# Mutating a minibinder against a Streptomyces anti-sigma factor antagonist

The target is an anti-sigma factor antagonist from an unclassified Streptomyces.

Target sequence: MDHEAVGTAGLGRRLHVEVGQHGSSTVFTPAGELDHHTADLLAEPITKAVEEGATRLVVDCSGLEFCDSTGLNVLLGARLQAEARGGAVHLAAMRPTVARVFEITGADSVFSVHETLDQALQE

Starting binder sequence: MNRREIVKFYVEKLKKASSEETLPVLIELVKNIKPKDAEEAVKDFKEFAGEEIFNNYKFPLIFILSRQ

This is the structural model for those sequences.
């Protein structure tokens, strides 16, 4: 049984996530709203990638329109997963509203934060 | 209010919060917890919230507590 929007799994949802590779980096591109209802759409592919050996994780936040405490929970959890295997999480191109969530909690200090995706992809 | 009463109050507030309200609620909770009480507050939070709710908020909760 599917709790997604009417129609199909993933269709009509407020978040879509693309996963790709760029050099040594695994790149996650969430587009839309990251909250309690959509958290697993980002968390699950990150967990899968780390279990498959990904270490340099890059989240392209350019299409991320909203992030709340459960969205922050996903990203902090991703950091812990990556760091347990000697890796790291990079965040790129956050919009001001999303960046504010990280700033008021201080969470931006524990990620590698970049203004652009290209910067995040440079090692 | 004592630490347990403070945590219980904010857990109940969190349960009623909209998505936009949850982070402010966590921040306000942390402001009312003394740094020395952080570990005990996390245990109280888990007790009052239950495992499922705790797992949705544990990382920001622990993180914000550790930064004060």
């Amino acid at each position: 049984m599917d709790h997604e929007a009417v129609g199909t799994a993933g269709l009509g949802r407020r978040l879509h996530v693309e996963v790709g590779q760029h050099g040594s980096s695994t790149v996650f591109t969430p587009a839309g709203e990251l909250d309690h209802h959509t958290a697993d759409l980002l968390a699950e592919p990150i967990t899968k990638a780390v279990e498959e050996g990904a270490t340099r994780l890059v989240v392209d936040c350019s299409g991320l329109e909203f992030c709340d405490s459960t969205g922050l929970n996903v990203l902090l959890g991703a950091r812990l997963q990556a760091e347990a295997r000697g890796g790291a999480v990079h965040l790129a191109a956050m919009r001001p509203t999303v960046a504010r969530v990280f700033e008021i909690t201080g969470a931006d200090s524990v990620f590698s934060v970049h203004e652009t995706l290209d910067q995040a992809l440079q090692e | 209010m004592n630490r347990r009463e403070i945590v219980k109050f904010y857990v109940e507030k969190l349960k009623k919060a909209s998505s936009e309200e949850t982070l402010p609620v966590l921040i306000e909770l942390v402001k009312n917890i003394k740094p020395k009480d952080a570990e005990e507050a996390v245990k109280d939070f888990k007790e009052f919230a239950g495992e499922e709710i705790f797992n949705n908020y544990k990382f920001p909760l622990i993180f914000i507590l550790s930064r004060q």

All structures and binding changes here come from a model's predictions for each variant, not from measurements.

## Helix 2 beside the target's I104

The first variant carries I27D, replacing a binder isoleucine in helix 2 that rests against the target's I104. With I27D, the binder is expected to bind far less tightly than the incumbent, which is the starting design. The model cannot place the variant on the target with confidence. A charged carboxylate is likely a poor partner for the hydrocarbon side chain of I104.

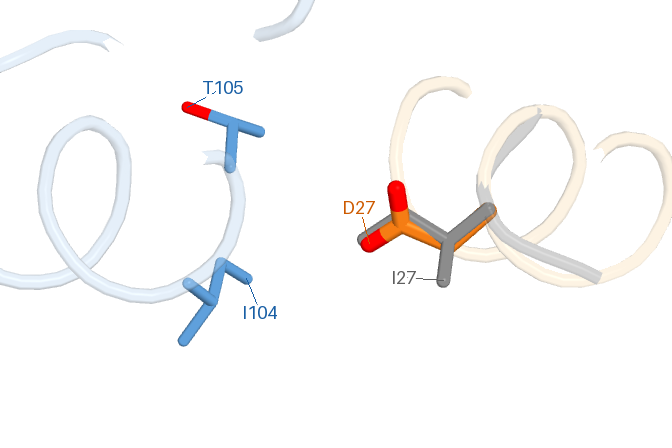
I27D laid onto the incumbent's pose, with the old side chain in gray, the new one in orange, and target residues I104 and T105 in blue. Each close-up shows one of several predicted models, with close polar atoms joined by dashes; only those that persist from model to model count as bonds in the text.

L23F changes a leucine one turn earlier, nestled among the target's S69, V101, I104 and T105. Carrying L23F, the design is probably a much weaker binder than the incumbent. No reliable bound arrangement emerges. Phenylalanine keeps the position hydrophobic, so the likely trouble is shape: a broad, rigid ring in a space that fits leucine.

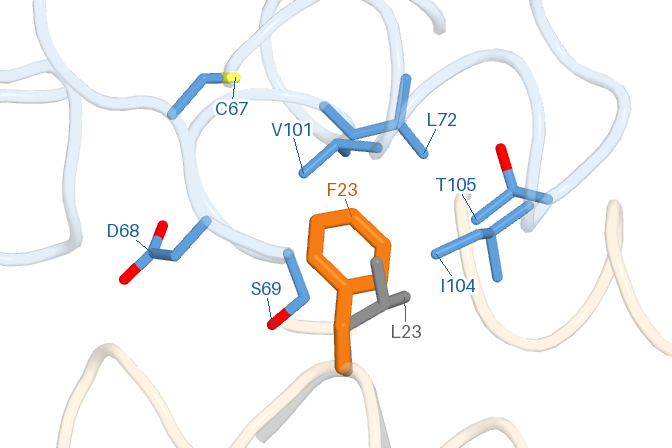
L23F with target residues C67, D68, S69, L72, V101, I104 and T105.

## Helix 4 beside the target's N73

K58F replaces a helix 4 lysine that only grazes the target's N73. For the K58F variant, the predicted affinity declines steeply. The phenylalanine likewise hardly reaches N73, while elsewhere the binder's Y57, P60 and I64 lose their packing against the target's T70, L72 and T105, respectively. The mutation may shift how the whole helix sits.

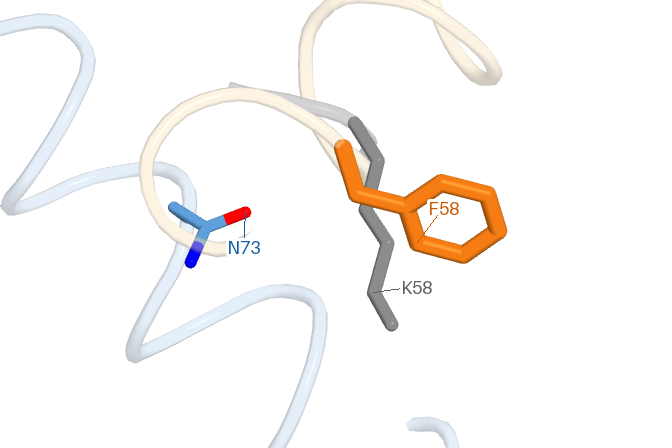
K58F with target residue N73.

P60Y changes the binder proline that lies against the target's L72, N73 and L76. With P60Y, binding is expected to be much looser. The model finds no convincing placement, plausibly because the helix runs too close to the target here to admit a tyrosine ring.

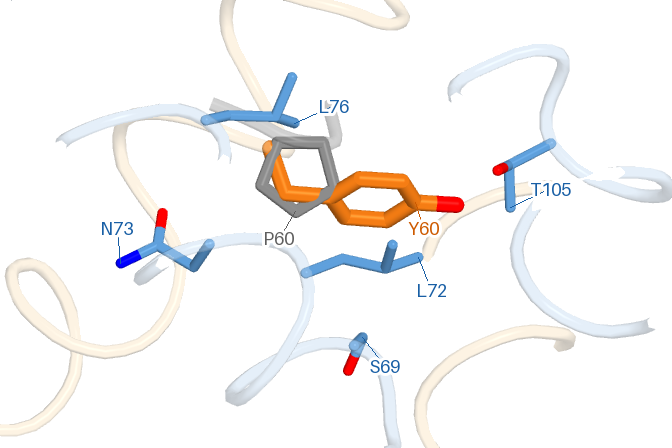
P60Y with target residues S69, L72, N73, L76 and T105.

## Helix 2 between the target's S69 and I104

L23Y returns to the binder leucine that contacts the target's S69, V101, I104 and T105. Carrying tyrosine here, the design is probably a far weaker binder than the incumbent. Its position on the target is uncertain. As with phenylalanine, the ring likely crowds the site, and the hydroxyl adds a polar group that would need a partner if buried.

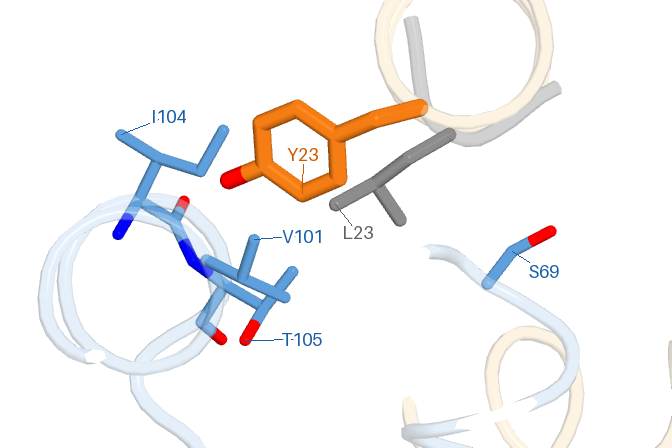
L23Y laid onto the incumbent's pose, with target residues S69, V101, I104 and T105.

L26V shortens a binder leucine that just brushes the target's S69. For this variant, the computed affinity drops sharply. Valine makes the same marginal contact, so the contacts do not explain the loss. One possibility is that leucine supports the binder's own fold.

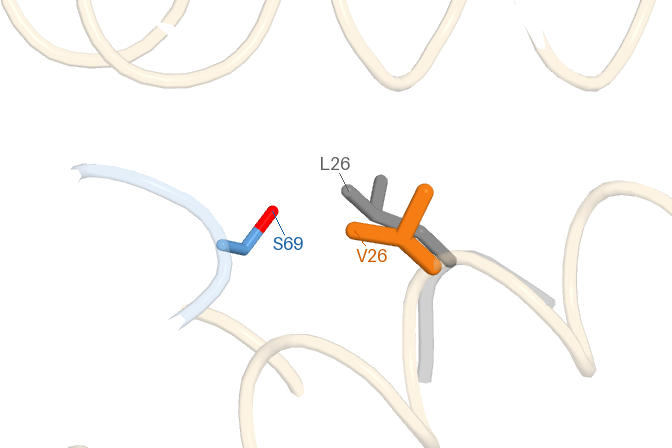
L26V with target residue S69.

L23M puts a flexible, unbranched side chain in place of the leucine held by the target's S69, V101, I104 and T105. With L23M, the binder is expected to bind far less tightly. Methionine keeps S69 and T105 and reaches the target's L72, but no longer packs against V101 or I104. The binder's F63 also picks up T105. The new contacts apparently cannot replace the fit of leucine's forked tip against V101 and I104.

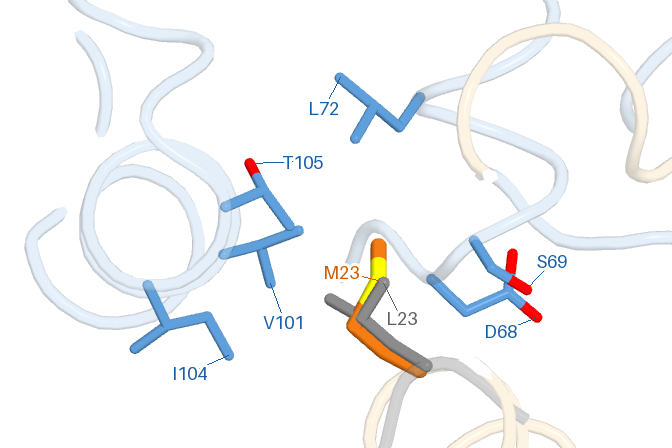
L23M with target residues D68, S69, L72, V101, I104 and T105.

L26Y enlarges the binder residue that lightly touches the target's S69. Carrying L26Y, the design is probably a much weaker binder than the incumbent. There is no dependable pose from which to read contacts. Since both a smaller and a larger side chain do badly, leucine's shape may matter for holding helix 2 in place.

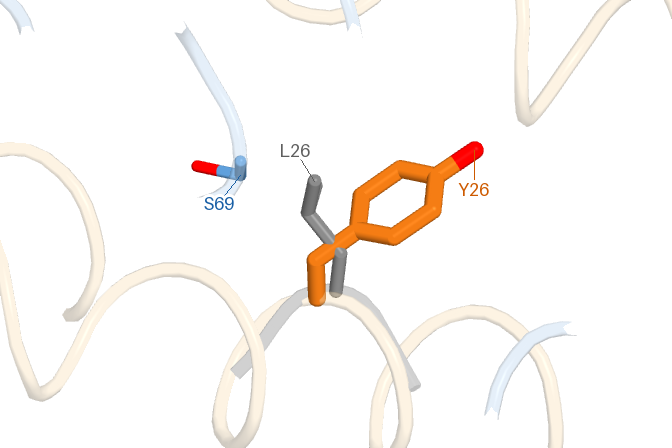
L26Y laid onto the incumbent's pose, with target residue S69.

I27Y swaps the binder isoleucine next to the target's I104 for an aromatic residue. For the I27Y variant, the modelled affinity falls a long way. The model is again unsure where the binder sits. Together with I27D, this suggests that the position needs a compact nonpolar side chain.

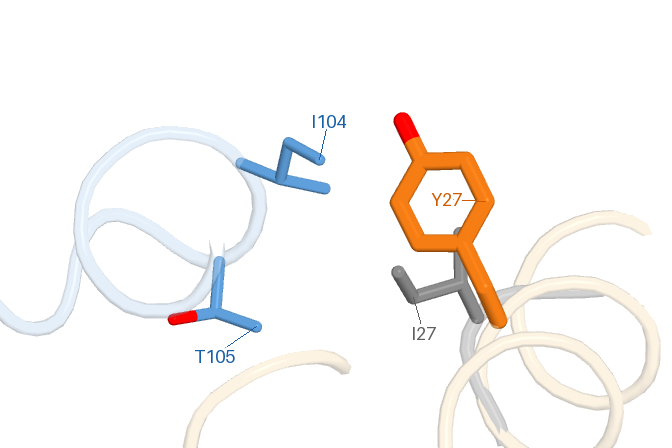
I27Y with target residues I104 and T105.

## Helix 4 along the target's T70 to L80

F59T replaces a binder phenylalanine that lies across the target's N73, L76, G77 and L80, while its backbone hydrogen-bonds to N73. With F59T, the binder is expected to hold on much less tightly. No trustworthy complex results. Threonine presumably gives up the ring's broad packing without supplying a well-placed interaction in exchange.

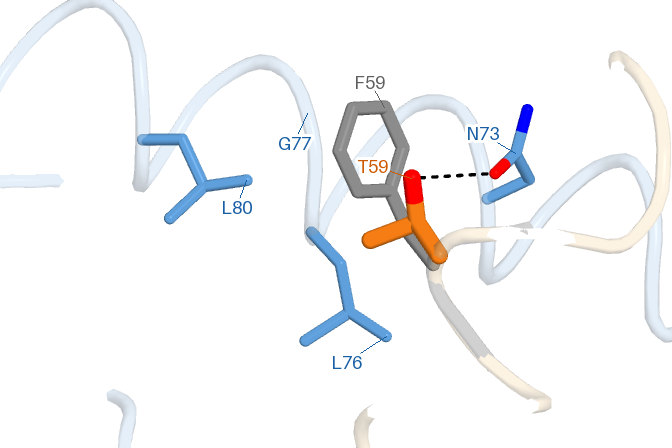
F59T with target residues N73, L76, G77 and L80.

F59R trades the same ring, which spans the target's helix from N73 to L80, for a long, positively charged side chain. Carrying F59R, the design is probably a far weaker binder than the incumbent. Its binding mode is unresolved. Arginine can donate hydrogen bonds, but its length and charge likely suit this uncharged patch poorly.

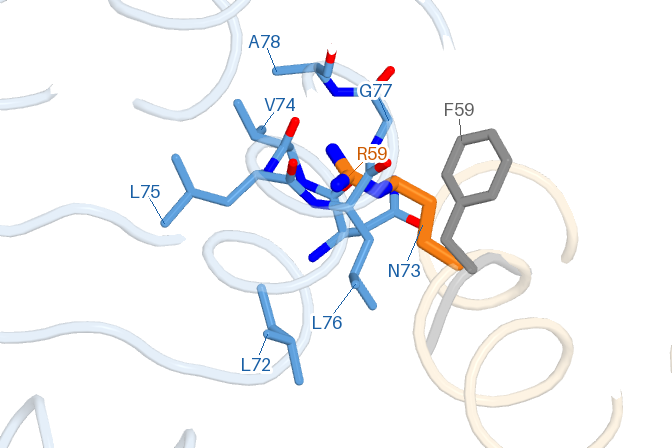
F59R laid onto the incumbent's pose, with target residues L72, N73, V74, L75, L76, G77 and A78.

N56Q lengthens a binder asparagine that skims the target's S69, T70 and N73. For the N56Q variant, the predicted affinity holds about steady, and the mutation is not kept. The backbone of Q56 forms a hydrogen bond to N73, with no evident net benefit. The similar amide side chains seem interchangeable at this lightly engaged position.

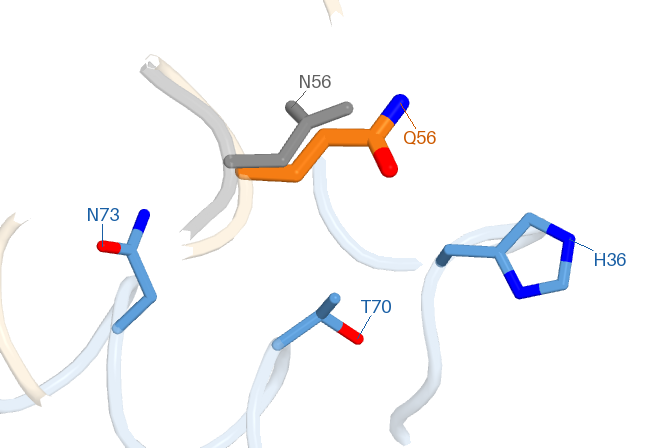
N56Q with target residues H36, T70 and N73.

F59L puts a smaller hydrophobic residue where the binder's phenylalanine meets the target's N73, L76, G77 and L80. With L59, binding is expected to be far weaker. The model cannot settle confidently on a pose. Hydrophobicity alone appears insufficient, perhaps because leucine cannot lie along the target's helix as a flat ring does.

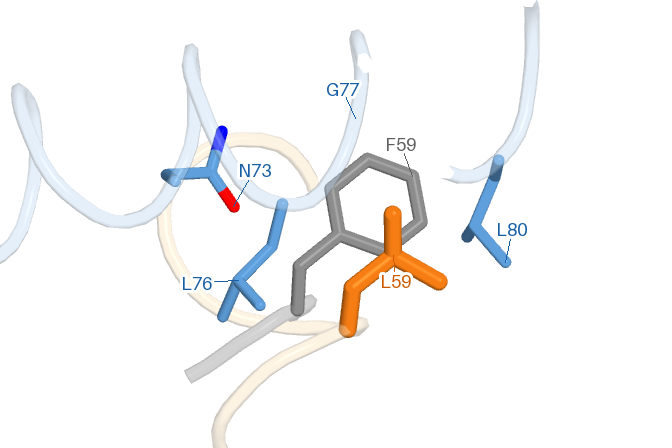
F59L laid onto the incumbent's pose, with target residues N73, L76, G77 and L80.

N56V introduces a branched, nonpolar residue at the binder position bordering the target's S69, T70 and N73. Carrying N56V, the design probably binds much more weakly than the incumbent. V56 packs against T70 and makes a backbone hydrogen bond to N73. However, the binder's Y57 loses its own packing on T70, and its S19 loses a hydrogen bond to the target's D68. Valine, branched close to the backbone, may displace neighbors that asparagine and glutamine leave undisturbed.

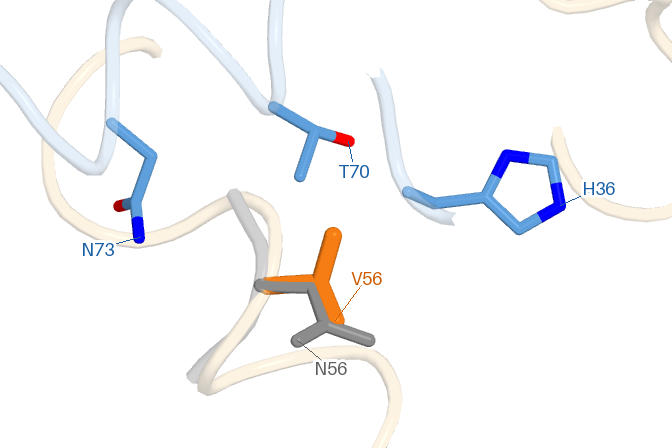
N56V with target residues H36, T70 and N73.

F59N substitutes a short amide for the binder ring that covers the target's N73, L76, G77 and L80. For the F59N variant, the predicted affinity improves, and it becomes the incumbent. N59 gives up G77 and L80 but retains the packing on N73 and L76 and the backbone hydrogen bond to N73. Its side chain now hydrogen-bonds to both the backbone and the side chain of N73, and the backbone of the binder's N56 bonds to N73 too. Asparagine seems to have the reach and geometry to repay the lost packing with polar interactions, which threonine, arginine and leucine apparently lack.

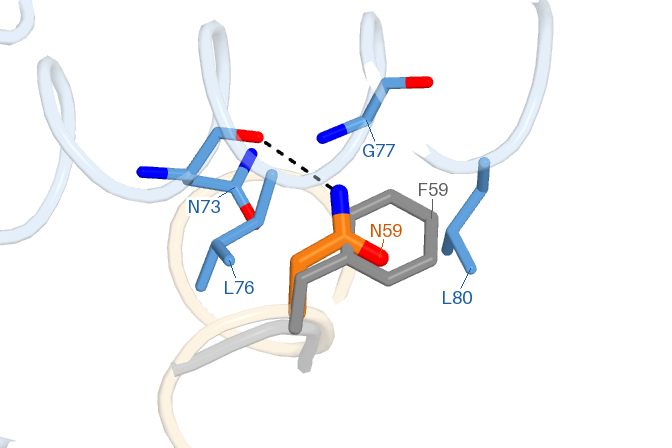
F59N with target residues N73, L76, G77 and L80.

P60A, made on top of F59N, replaces the binder proline that touches the target's L72, N73 and L76. With P60A, the binder is expected to bind more tightly than the incumbent, and the mutation is kept. A60 packs only against N73 but gains a backbone hydrogen bond to it, while the bond between the side chains of the binder's N59 and the target's N73 disappears. The likely benefit is that alanine has a backbone NH to donate, which proline lacks. Tyrosine has one too, but alanine is probably small enough to let the helix stay close.

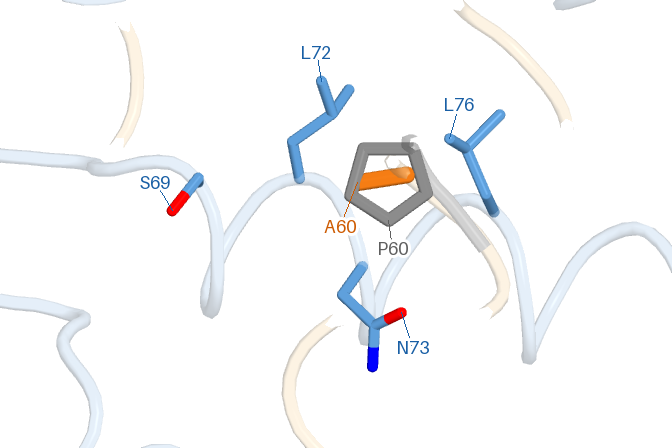
P60A with target residues S69, L72, N73 and L76.

## The whole interface

The best design overall carries F59N and P60A. It is predicted to bind far more tightly than the starting design, and its interface is modelled with confidence.

Final binder sequence: MNRREIVKFYVEKLKKASSEETLPVLIELVKNIKPKDAEEAVKDFKEFAGEEIFNNYKNALIFILSRQ

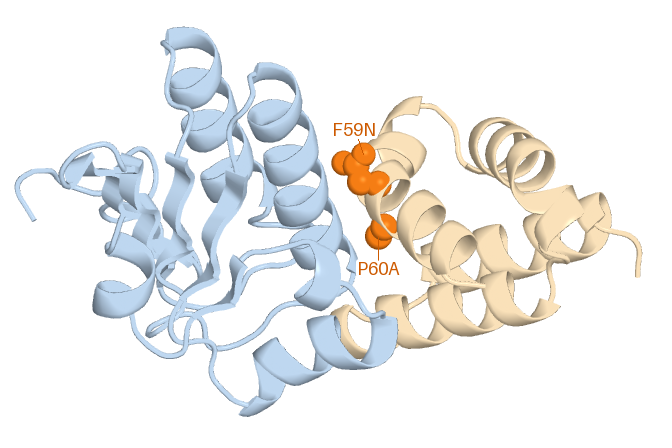
The final complex, with the target in pale blue, the binder in pale orange, and the side chains changed by F59N and P60A as orange spheres.

On the binder's helix 2, the predictions favor closely fitting aliphatic side chains: leucine at 23 among the target's S69, V101, I104 and T105, and isoleucine at 27 against I104. Leucine is also favored at 26, despite its slight contact. Nearby, the binder's S19 and E20 rest on the target's F66, with S19 also against the target's D68, and the binder's T22 hydrogen-bonds to S69, though no variant tests these three positions.

On helix 4, the predictions favor hydrogen bonding around the target's N73, which engages the binder's backbone at 55, 56, 58, 59 and 60. Asparagine is preferred at 59, where its side chain reaches the target's backbone. Alongside it, position 60 does best with a small residue that has a free NH, and position 56 accepts either amide in the starting design. Untested binder residues complete this face: Y57 on the target's S69 and T70, F63 on its L76, G106, A107 and V110, I64 on its T105, and R67 hydrogen-bonded to its S109.

The predictions disfavor the aromatic replacements tried at binder positions 23, 26, 27, 58 and 60, along with methionine at 23, aspartate at 27, valine at 26 or 56, and threonine, arginine or leucine at 59. What they favor is a binder that preserves the snug nonpolar fit at the target's V101 and I104 and brings small residues with well-placed hydrogen-bonding groups to its N73.